Student: The target is Lipoprotein, and the binder is a minibinder of 87 residues.
Target sequence: MAEPLSDEVTITLQALLTGAHPVSGALRAQMPYTRVTGRCGCGCVTVDLTVERNQVPPAPAHGNPAADAWYVVPEDAGVMVFTKDGYLSLLEIYSASSEPITNWPEPRFVER
Starting binder sequence: GPKDIFINVLKRMKKKGSKKYKRRIQLLVNILKGLLQPATEERKKARFVNAVRHILKKEEGITDSKDFAEELYEEITAEDIEEVLNQ

In silico complex, binder last:
Amino acid sequence: MAEPLSDEVTITLQALLTGAHPVSGALRAQMPYTRVTGRCGCGCVTVDLTVERNQVPPAPAHGNPAADAWYVVPEDAGVMVFTKDGYLSLLEIYSASSEPITNWPEPRFVER
Amino acid sequence: GPKDIFINVLKRMKKKGSKKYKRRIQLLVNILKGLLQPATEERKKARFVNAVRHILKKEEGITDSKDFAEELYEEITAEDIEEVLNQ
């Protein structure tokens, strides 16, 4: 079931897609047309994303992940944005912990 | 090669007594053995590359290491890294 981006996903994407890089700007422009279409079965906050492709152009050619960072809190959690065909497709968080990350960390703790 | 270079970085982390050395090495092993949440090979490689880039930045001050980390992913095994962890 498609859901709007939560505030937490929105601010996390904004933190990862910061700056003047053309790819980041294009992906930010997709956010109003992006919905959450899946969640991790593990209980973590990782979300599948789907963009209404007829509303906004794809980002210029780039590799995956389109953006990545690391959190200082929680310690040593990685976060990545993926695209498919130039459109936002996944916001992923992971760590070595056996416990799933069940809350998006505050974006001020992102270290790029 | 990239493997020998990176293994030496891990050994320096251990020698320095880095507080996060064991956690970071264990993360790399867990990624390579597929022990994190299920992922495609693309995501597995991305997790590894992101983690290696982070380690190199924090421990050696190295930025711009994506190509190195991608080449490393193709060479290194979990067993190579585990040997550092288990010494």

Tutor: Every structure and every outcome we discuss is computed, not measured, so real binding could turn out differently.

Student: The first variant is Arg24Lys + Lys58Glu. On helix 2, the binder's Arg24 lies against target Asp76 and forms a salt bridge with it. On helix 3, Lys58 forms a salt bridge with target Glu111. What happens?

Tutor: Predicted binding hardly changes, so the starting design remains the best design so far. Lys24 has only marginal contact with Asp76, and Glu58 has no lasting contact with the target. Glu58 would be expected to lose its attraction to Glu111, since both are negative. The model seems to tolerate losing these two surface salt bridges together.

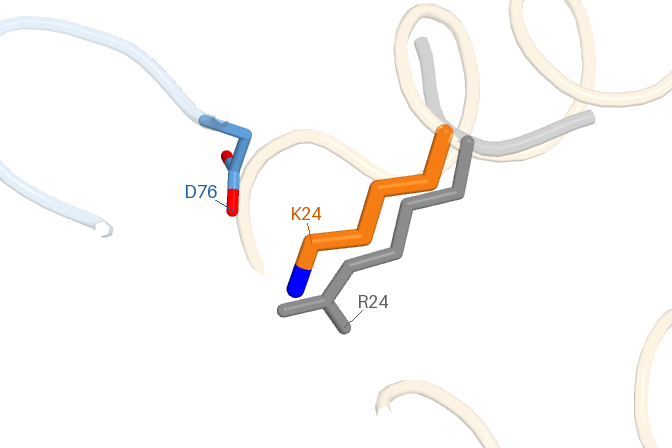
Close-up of Arg24Lys, with the old side chain in gray, the new one in orange and target Asp76 in blue. Throughout, dashed lines are the polar contacts of just the one model drawn; only those that persist from model to model count as bonds in the text.

Student: Next is Leu27Glu + Ile31Ser, both on helix 2. Leu27 rests against target Trp70, Tyr94, Ser95 and Ala96, while Ile31 makes slight contact with Tyr94.

Tutor: This variant is predicted to impair binding, and it is not carried forward. Glu27 keeps contact with Ala96 but sits near Asp76, which has the same charge. Ser31 has no steady contact. A likely reason is that a charged side chain replaces a greasy one beside Trp70 and Tyr94, though the two substitutions were not separated.

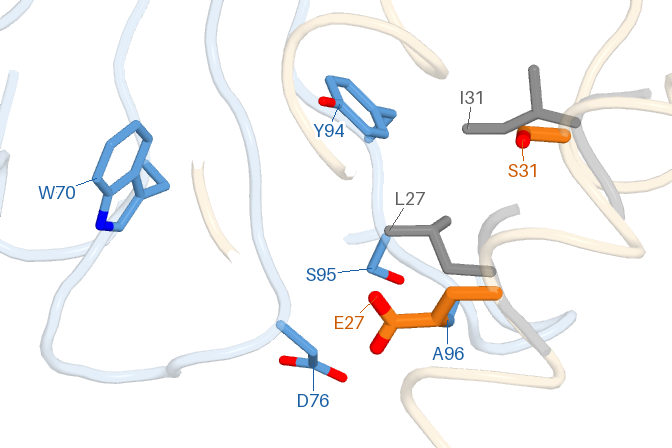
Close-up of Leu27Glu and Ile31Ser, with target Trp70, Asp76, Tyr94, Ser95 and Ala96.

Student: Now Glu42Asp + Ala51Glu, on helix 3. Glu42 hydrogen-bonds to target Asn64, and Ala51 sits against Trp70.

Tutor: The model sees no real difference, so the best design so far stays as it was. Asp42 loses the Asn64 contact, perhaps because its side chain is shorter. Glu51 gains a hydrogen bond to Tyr94 and lies against it, while Leu27 loses its contacts with Trp70 and Tyr94. These gains and losses may roughly cancel.

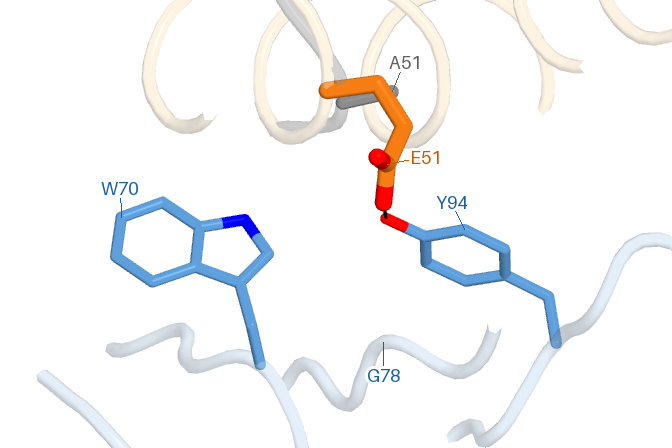
Close-up of Ala51Glu, with target Trp70, Gly78 and Tyr94.

Student: What about Arg43Ser + Arg47Pro, also on helix 3? Arg43 covers target Phe82 and Leu90, Arg47 touches Tyr94 and hydrogen-bonds to it through its own backbone, and both arginines form salt bridges with Glu92.

Tutor: Again, computed binding is about level, and the variant is set aside. The binder now sits differently on the target: Ser43 is only loosely near Ala61, His62 and Gly63, and Pro47 rests on Pro65. Because the whole pose moves, the contacts don't explain how the score of one arrangement comes to match the other.

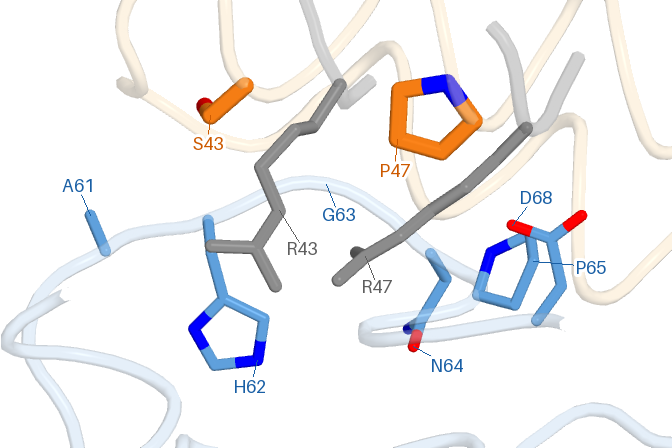
Close-up of Arg43Ser and Arg47Pro, with the old binder laid onto the new pose and target Ala61, His62, Gly63, Asn64, Pro65 and Asp68 shown.

Student: Then Arg47Lys + Asn50Phe. Arg47 has the Glu92 and Tyr94 contacts just described. Asn50, one turn further along helix 3, touches target Asp68 and Trp70 and hydrogen-bonds to Tyr94.

Tutor: This one is less likely to bind, by the model, and is dropped. Lys47 keeps the salt bridge and the backbone hydrogen bond. Phe50 touches Asp68, Ala69, Trp70 and Gly78, but it cannot replace the side-chain hydrogen bond to Tyr94. That lost polar contact may contribute, although the pair was tested together.

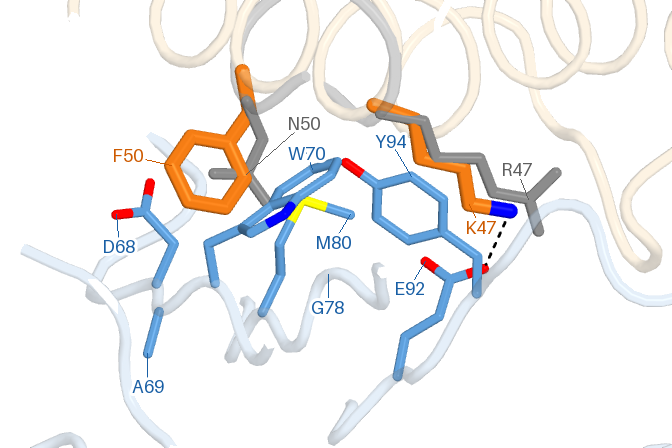
Close-up of Asn50Phe and Arg47Lys, with target Asp68, Ala69, Trp70, Gly78, Met80, Glu92 and Tyr94.

Student: The next variant is Arg43Lys + Ala46His. Arg43 has its Phe82, Leu90 and Glu92 contacts, and Ala46 nestles among target Pro65, Met80 and Phe82.

Tutor: It is computed to be strongly unfavorable, so the starting design still leads. The model cannot settle on a trustworthy placement, which means the new contacts can't be read. Histidine is larger and more polar than alanine, so it may fit poorly among those greasy residues, but Arg43Lys could also be involved.

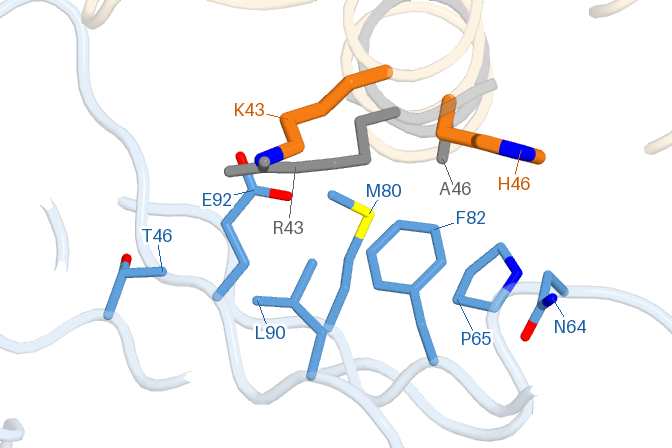
Close-up of Ala46His and Arg43Lys, with target Thr46, Asn64, Pro65, Met80, Phe82, Leu90 and Glu92.

Student: Lys20Tyr + Arg24Lys + Arg43Lys comes next. Lys20, in a loop, forms a salt bridge with target Glu75; Arg24 pairs with Asp76, and Arg43 with Glu92.

Tutor: Predicted binding falls sharply, and nothing is kept. Once more there is no reliable pose to interpret. Arg24Lys made little difference alongside Lys58Glu, so suspicion shifts toward the other two. Lys20Tyr removes a positive charge near acidic residues, but the blame can't be assigned.

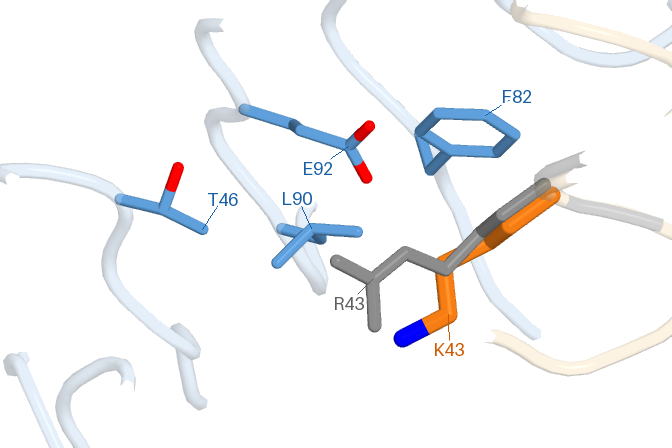
Close-up of Arg43Lys, with target Thr46, Phe82, Leu90 and Glu92.

Student: Consider Arg24Glu + Gln37Lys + Lys66Arg. Arg24 pairs with Asp76. Gln37, in a loop, touches target Cys40 and hydrogen-bonds to the backbone of Ile93. Lys66, on helix 4, has no steady target contact.

Tutor: This variant is predicted to improve binding and becomes the best design so far. Lys37 keeps the Ile93 hydrogen bond, adds one to Thr46 and touches Cys44. Arg66 forms a salt bridge with Asp68. Glu24, however, faces the like charge of Asp76, so the gain more plausibly comes from positions 37 and 66.

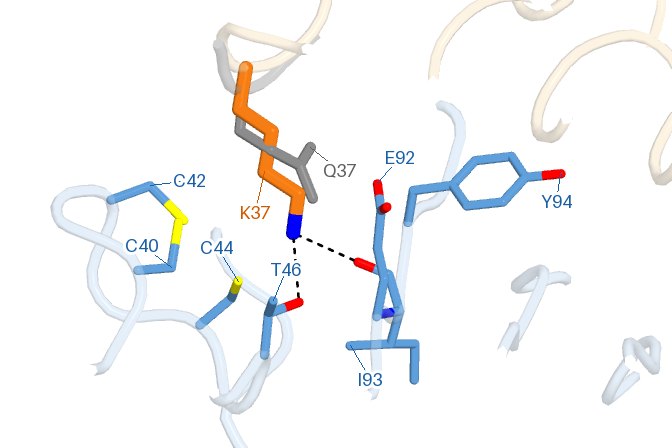
Close-up of Gln37Lys, with target Cys40, Cys42, Cys44, Thr46, Glu92, Ile93 and Tyr94.

Student: On that design, try Glu42Ile + Arg47His. Glu42 touches Asn64 and Phe82 and hydrogen-bonds to Asn64; Arg47 holds Glu92 and Tyr94.

Tutor: The pair is computed to be highly unfavorable, so the previous design stands. Ile42 is left with slight contact to Asn64 and Phe82. His47 hydrogen-bonds to Glu92 and keeps the backbone hydrogen bond to Tyr94, but the salt bridge is gone. Isoleucine can't make a side-chain hydrogen bond to Asn64, which may be part of the cost.

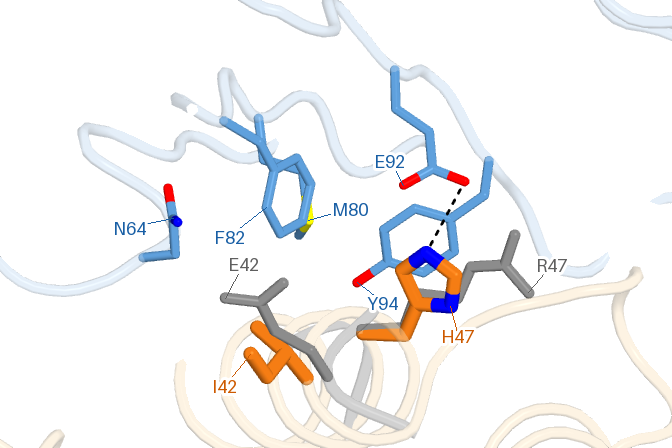
Close-up of Arg47His and Glu42Ile, with target Asn64, Met80, Phe82, Glu92 and Tyr94.

Student: And Leu36Tyr + Arg47Tyr + Lys57Glu? Leu36, in a loop, grazes target Tyr94 and Ser95. Arg47 pairs with Glu92, and Lys57, on helix 3, hydrogen-bonds to the backbone of Arg112.

Tutor: The model rates it much less likely to bind, and it is discarded. It gives no dependable pose, so the contacts explain little. Two positive charges are lost on a binder face that meets several acidic target residues, which may matter, but three substitutions changed at once.

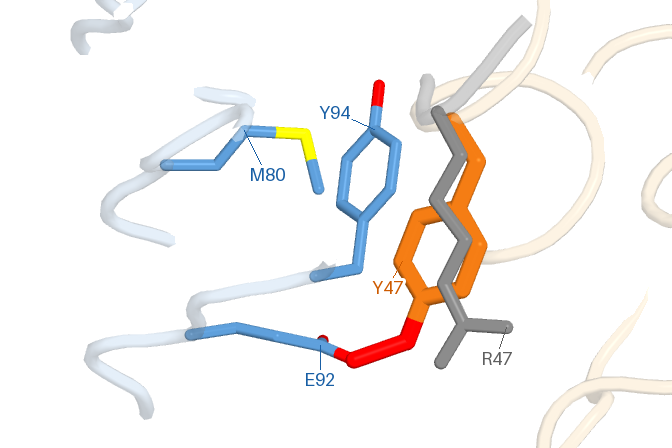
Close-up of Arg47Tyr, with target Met80, Glu92 and Tyr94.

Student: Next, Lys37Phe + Arg43Met + Ala51Pro. Lys37 touches Cys44 and hydrogen-bonds to Thr46 and the Ile93 backbone, Arg43 makes its Phe82, Leu90 and Glu92 contacts, and Ala51 sits on Trp70.

Tutor: A large predicted loss follows, and the best design so far is unchanged. Phe37 has no lasting target contact, Met43 touches only Phe82, and Pro51 still meets Trp70. Phenylalanine and methionine cannot supply the lost hydrogen bonds and salt bridge, a likely reason; proline can also disturb a helix.

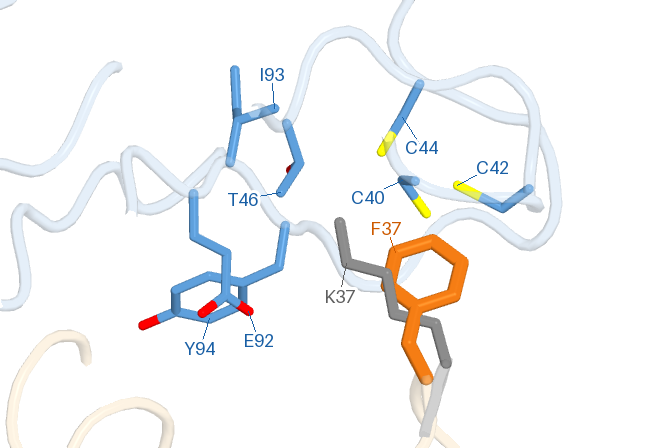
Close-up of Lys37Phe, with target Cys40, Cys42, Cys44, Thr46, Glu92, Ile93 and Tyr94.

Student: How about Leu27Val + Glu42Asn? Leu27 covers Trp70, Tyr94 and Ala96, and Glu42 holds Asn64 and touches Phe82.

Tutor: Binding is predicted to be far weaker, so neither substitution is kept. Val27 reaches only Ala96, and Asn42 has no steady contact. Both new side chains are smaller than the old ones, so lost reach is a reasonable inference. The variant can't show which loss weighs more.

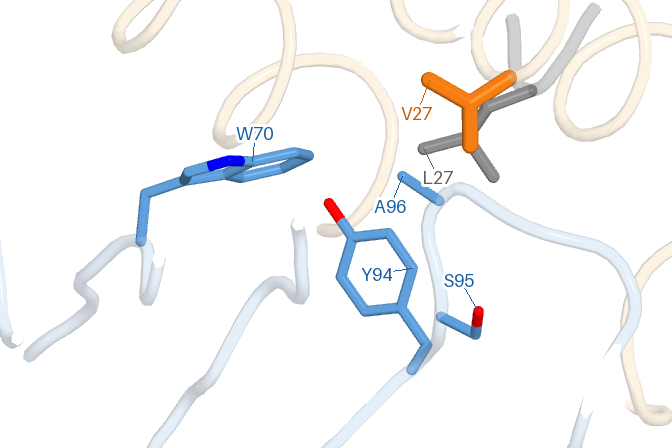
Close-up of Leu27Val, with target Trp70, Tyr94, Ser95 and Ala96.

Student: Then Lys20Leu + Leu27Asp + Ile31Val. Lys20 hydrogen-bonds to the target's Val72 backbone and pairs with Asp76, Leu27 covers Trp70, Tyr94 and Ala96, and Ile31 grazes Tyr94.

Tutor: This is another strongly unfavorable result, by computation, and the design is left alone. Leu20 has no steady contact, Asp27 touches only Ala96, and Val31 merely grazes Ala96. The likely problem is swapped character: a greasy residue where charge was useful, and a charged one where greasy contact was.

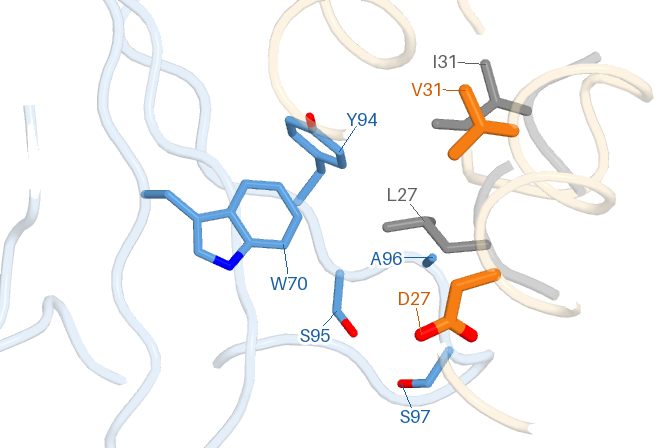
Close-up of Leu27Asp and Ile31Val, with target Trp70, Tyr94, Ser95, Ala96 and Ser97.

Student: Now Asn50Gln + Ala51Val, neighbors on helix 3. Asn50 touches Asp68 and hydrogen-bonds to Tyr94 and the Ala69 backbone; Ala51 rests on Trp70.

Tutor: The variant is more likely to bind, by the model, and replaces the best design so far. Gln50 keeps those hydrogen bonds, adds one to the Val79 backbone, and touches Trp70 and Tyr94 as well. Val51 meets both Trp70 and Tyr94. Each side chain is somewhat larger than before while keeping its polar or greasy character, which probably helps.

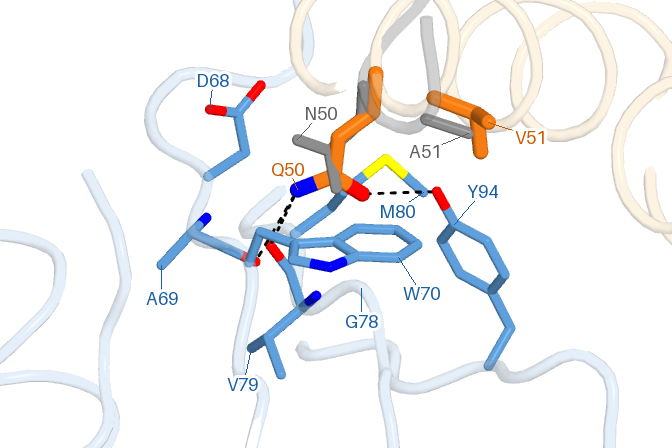
Close-up of Asn50Gln and Ala51Val, with target Asp68, Ala69, Trp70, Gly78, Val79, Met80 and Tyr94.

Student: From there, Glu24Arg + Lys57Arg. Glu24 sits close to the like-charged Asp76, and Lys57 touches Arg112 and hydrogen-bonds to its backbone.

Tutor: It is computed to be favorable, and both substitutions are carried forward. Arg24 forms salt bridges with Asp76 and Glu111. Arg57 still touches Arg112 but loses the hydrogen bond. Replacing repulsion with attraction at position 24 is the more plausible source of the gain, though the two came together.

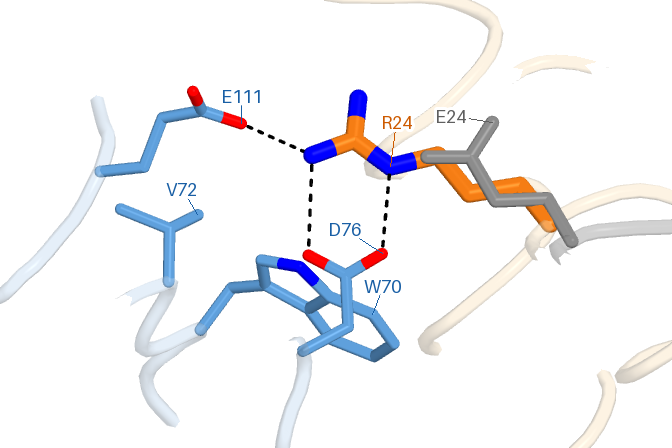
Close-up of Glu24Arg, with target Trp70, Val72, Asp76 and Glu111.

Student: And Lys20Arg + Val49Ala? Lys20 hydrogen-bonds to the Val72 backbone and pairs with Asp76. Val49, on helix 3, has no steady target contact.

Tutor: This variant too is predicted to improve binding, and it becomes the best design so far. Arg20 now touches Val72 and hydrogen-bonds to the Pro74 backbone, giving up the Asp76 salt bridge. Ala49 still has no steady contact. Arg20's new contacts may help, but they don't clearly account for the gain, and any effect of Val49Ala would have to be indirect.

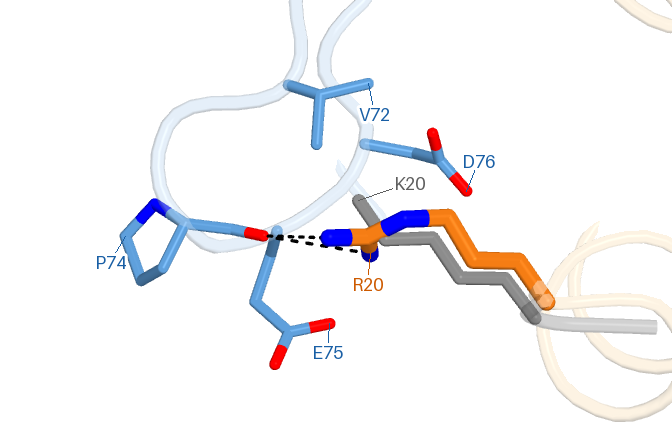
Close-up of Lys20Arg, with target Val72, Pro74, Glu75 and Asp76.

Student: Where does that leave the binder?

Tutor: That last variant is the best overall, with predicted binding far better than the starting design's.
Final binder sequence: GPKDIFINVLKRMKKKGSKRYKRRIQLLVNILKGLLKPATEERKKARFAQVVRHILRKEEGITDSRDFAEELYEEITAEDIEEVLNQ

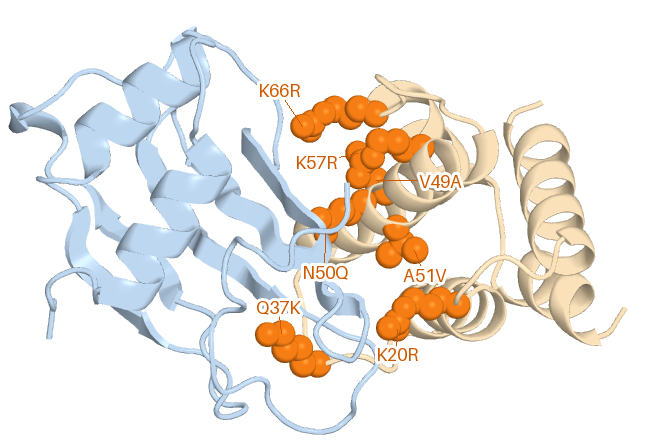
The whole final complex, with the target in pale blue, the binder in pale orange and the side chains that differ from the start as orange spheres.

Student: So what does this target want from a binder?

Tutor: The predictions favor a helix 3 that matches a mixed surface. Arg43 and Arg47 pair with target Glu92, and Arg43 also covers Phe82 and Leu90. Their replacements never helped, though each was tested with partners. Glu42 suits Asn64; Asp was tolerated there, while Ile and Asn appeared in much weaker variants. Small Ala46 fits beside Met80 and Phe82. At position 50, a polar side chain long enough to reach several partners looks best, and at 51 a modest greasy one, against Trp70 and Tyr94.

Around that core, keep Leu27 greasy and full-sized: Glu, Asp and Val all came with predicted losses. Positive residues suit position 20, near Val72 to Asp76, and position 37, where Lys reaches Thr46 and the Ile93 backbone. Arg24 complements Asp76 and Glu111, but this site is forgiving, since Lys was neutral in one pair and Glu sat within an improved variant.

What the predictions advise against is charge at position 27, greasy or aromatic replacements at 20 and 37, and giving up the arginines at 43 and 47. Because substitutions were always combined, treat these as well-supported leads, not isolated effects.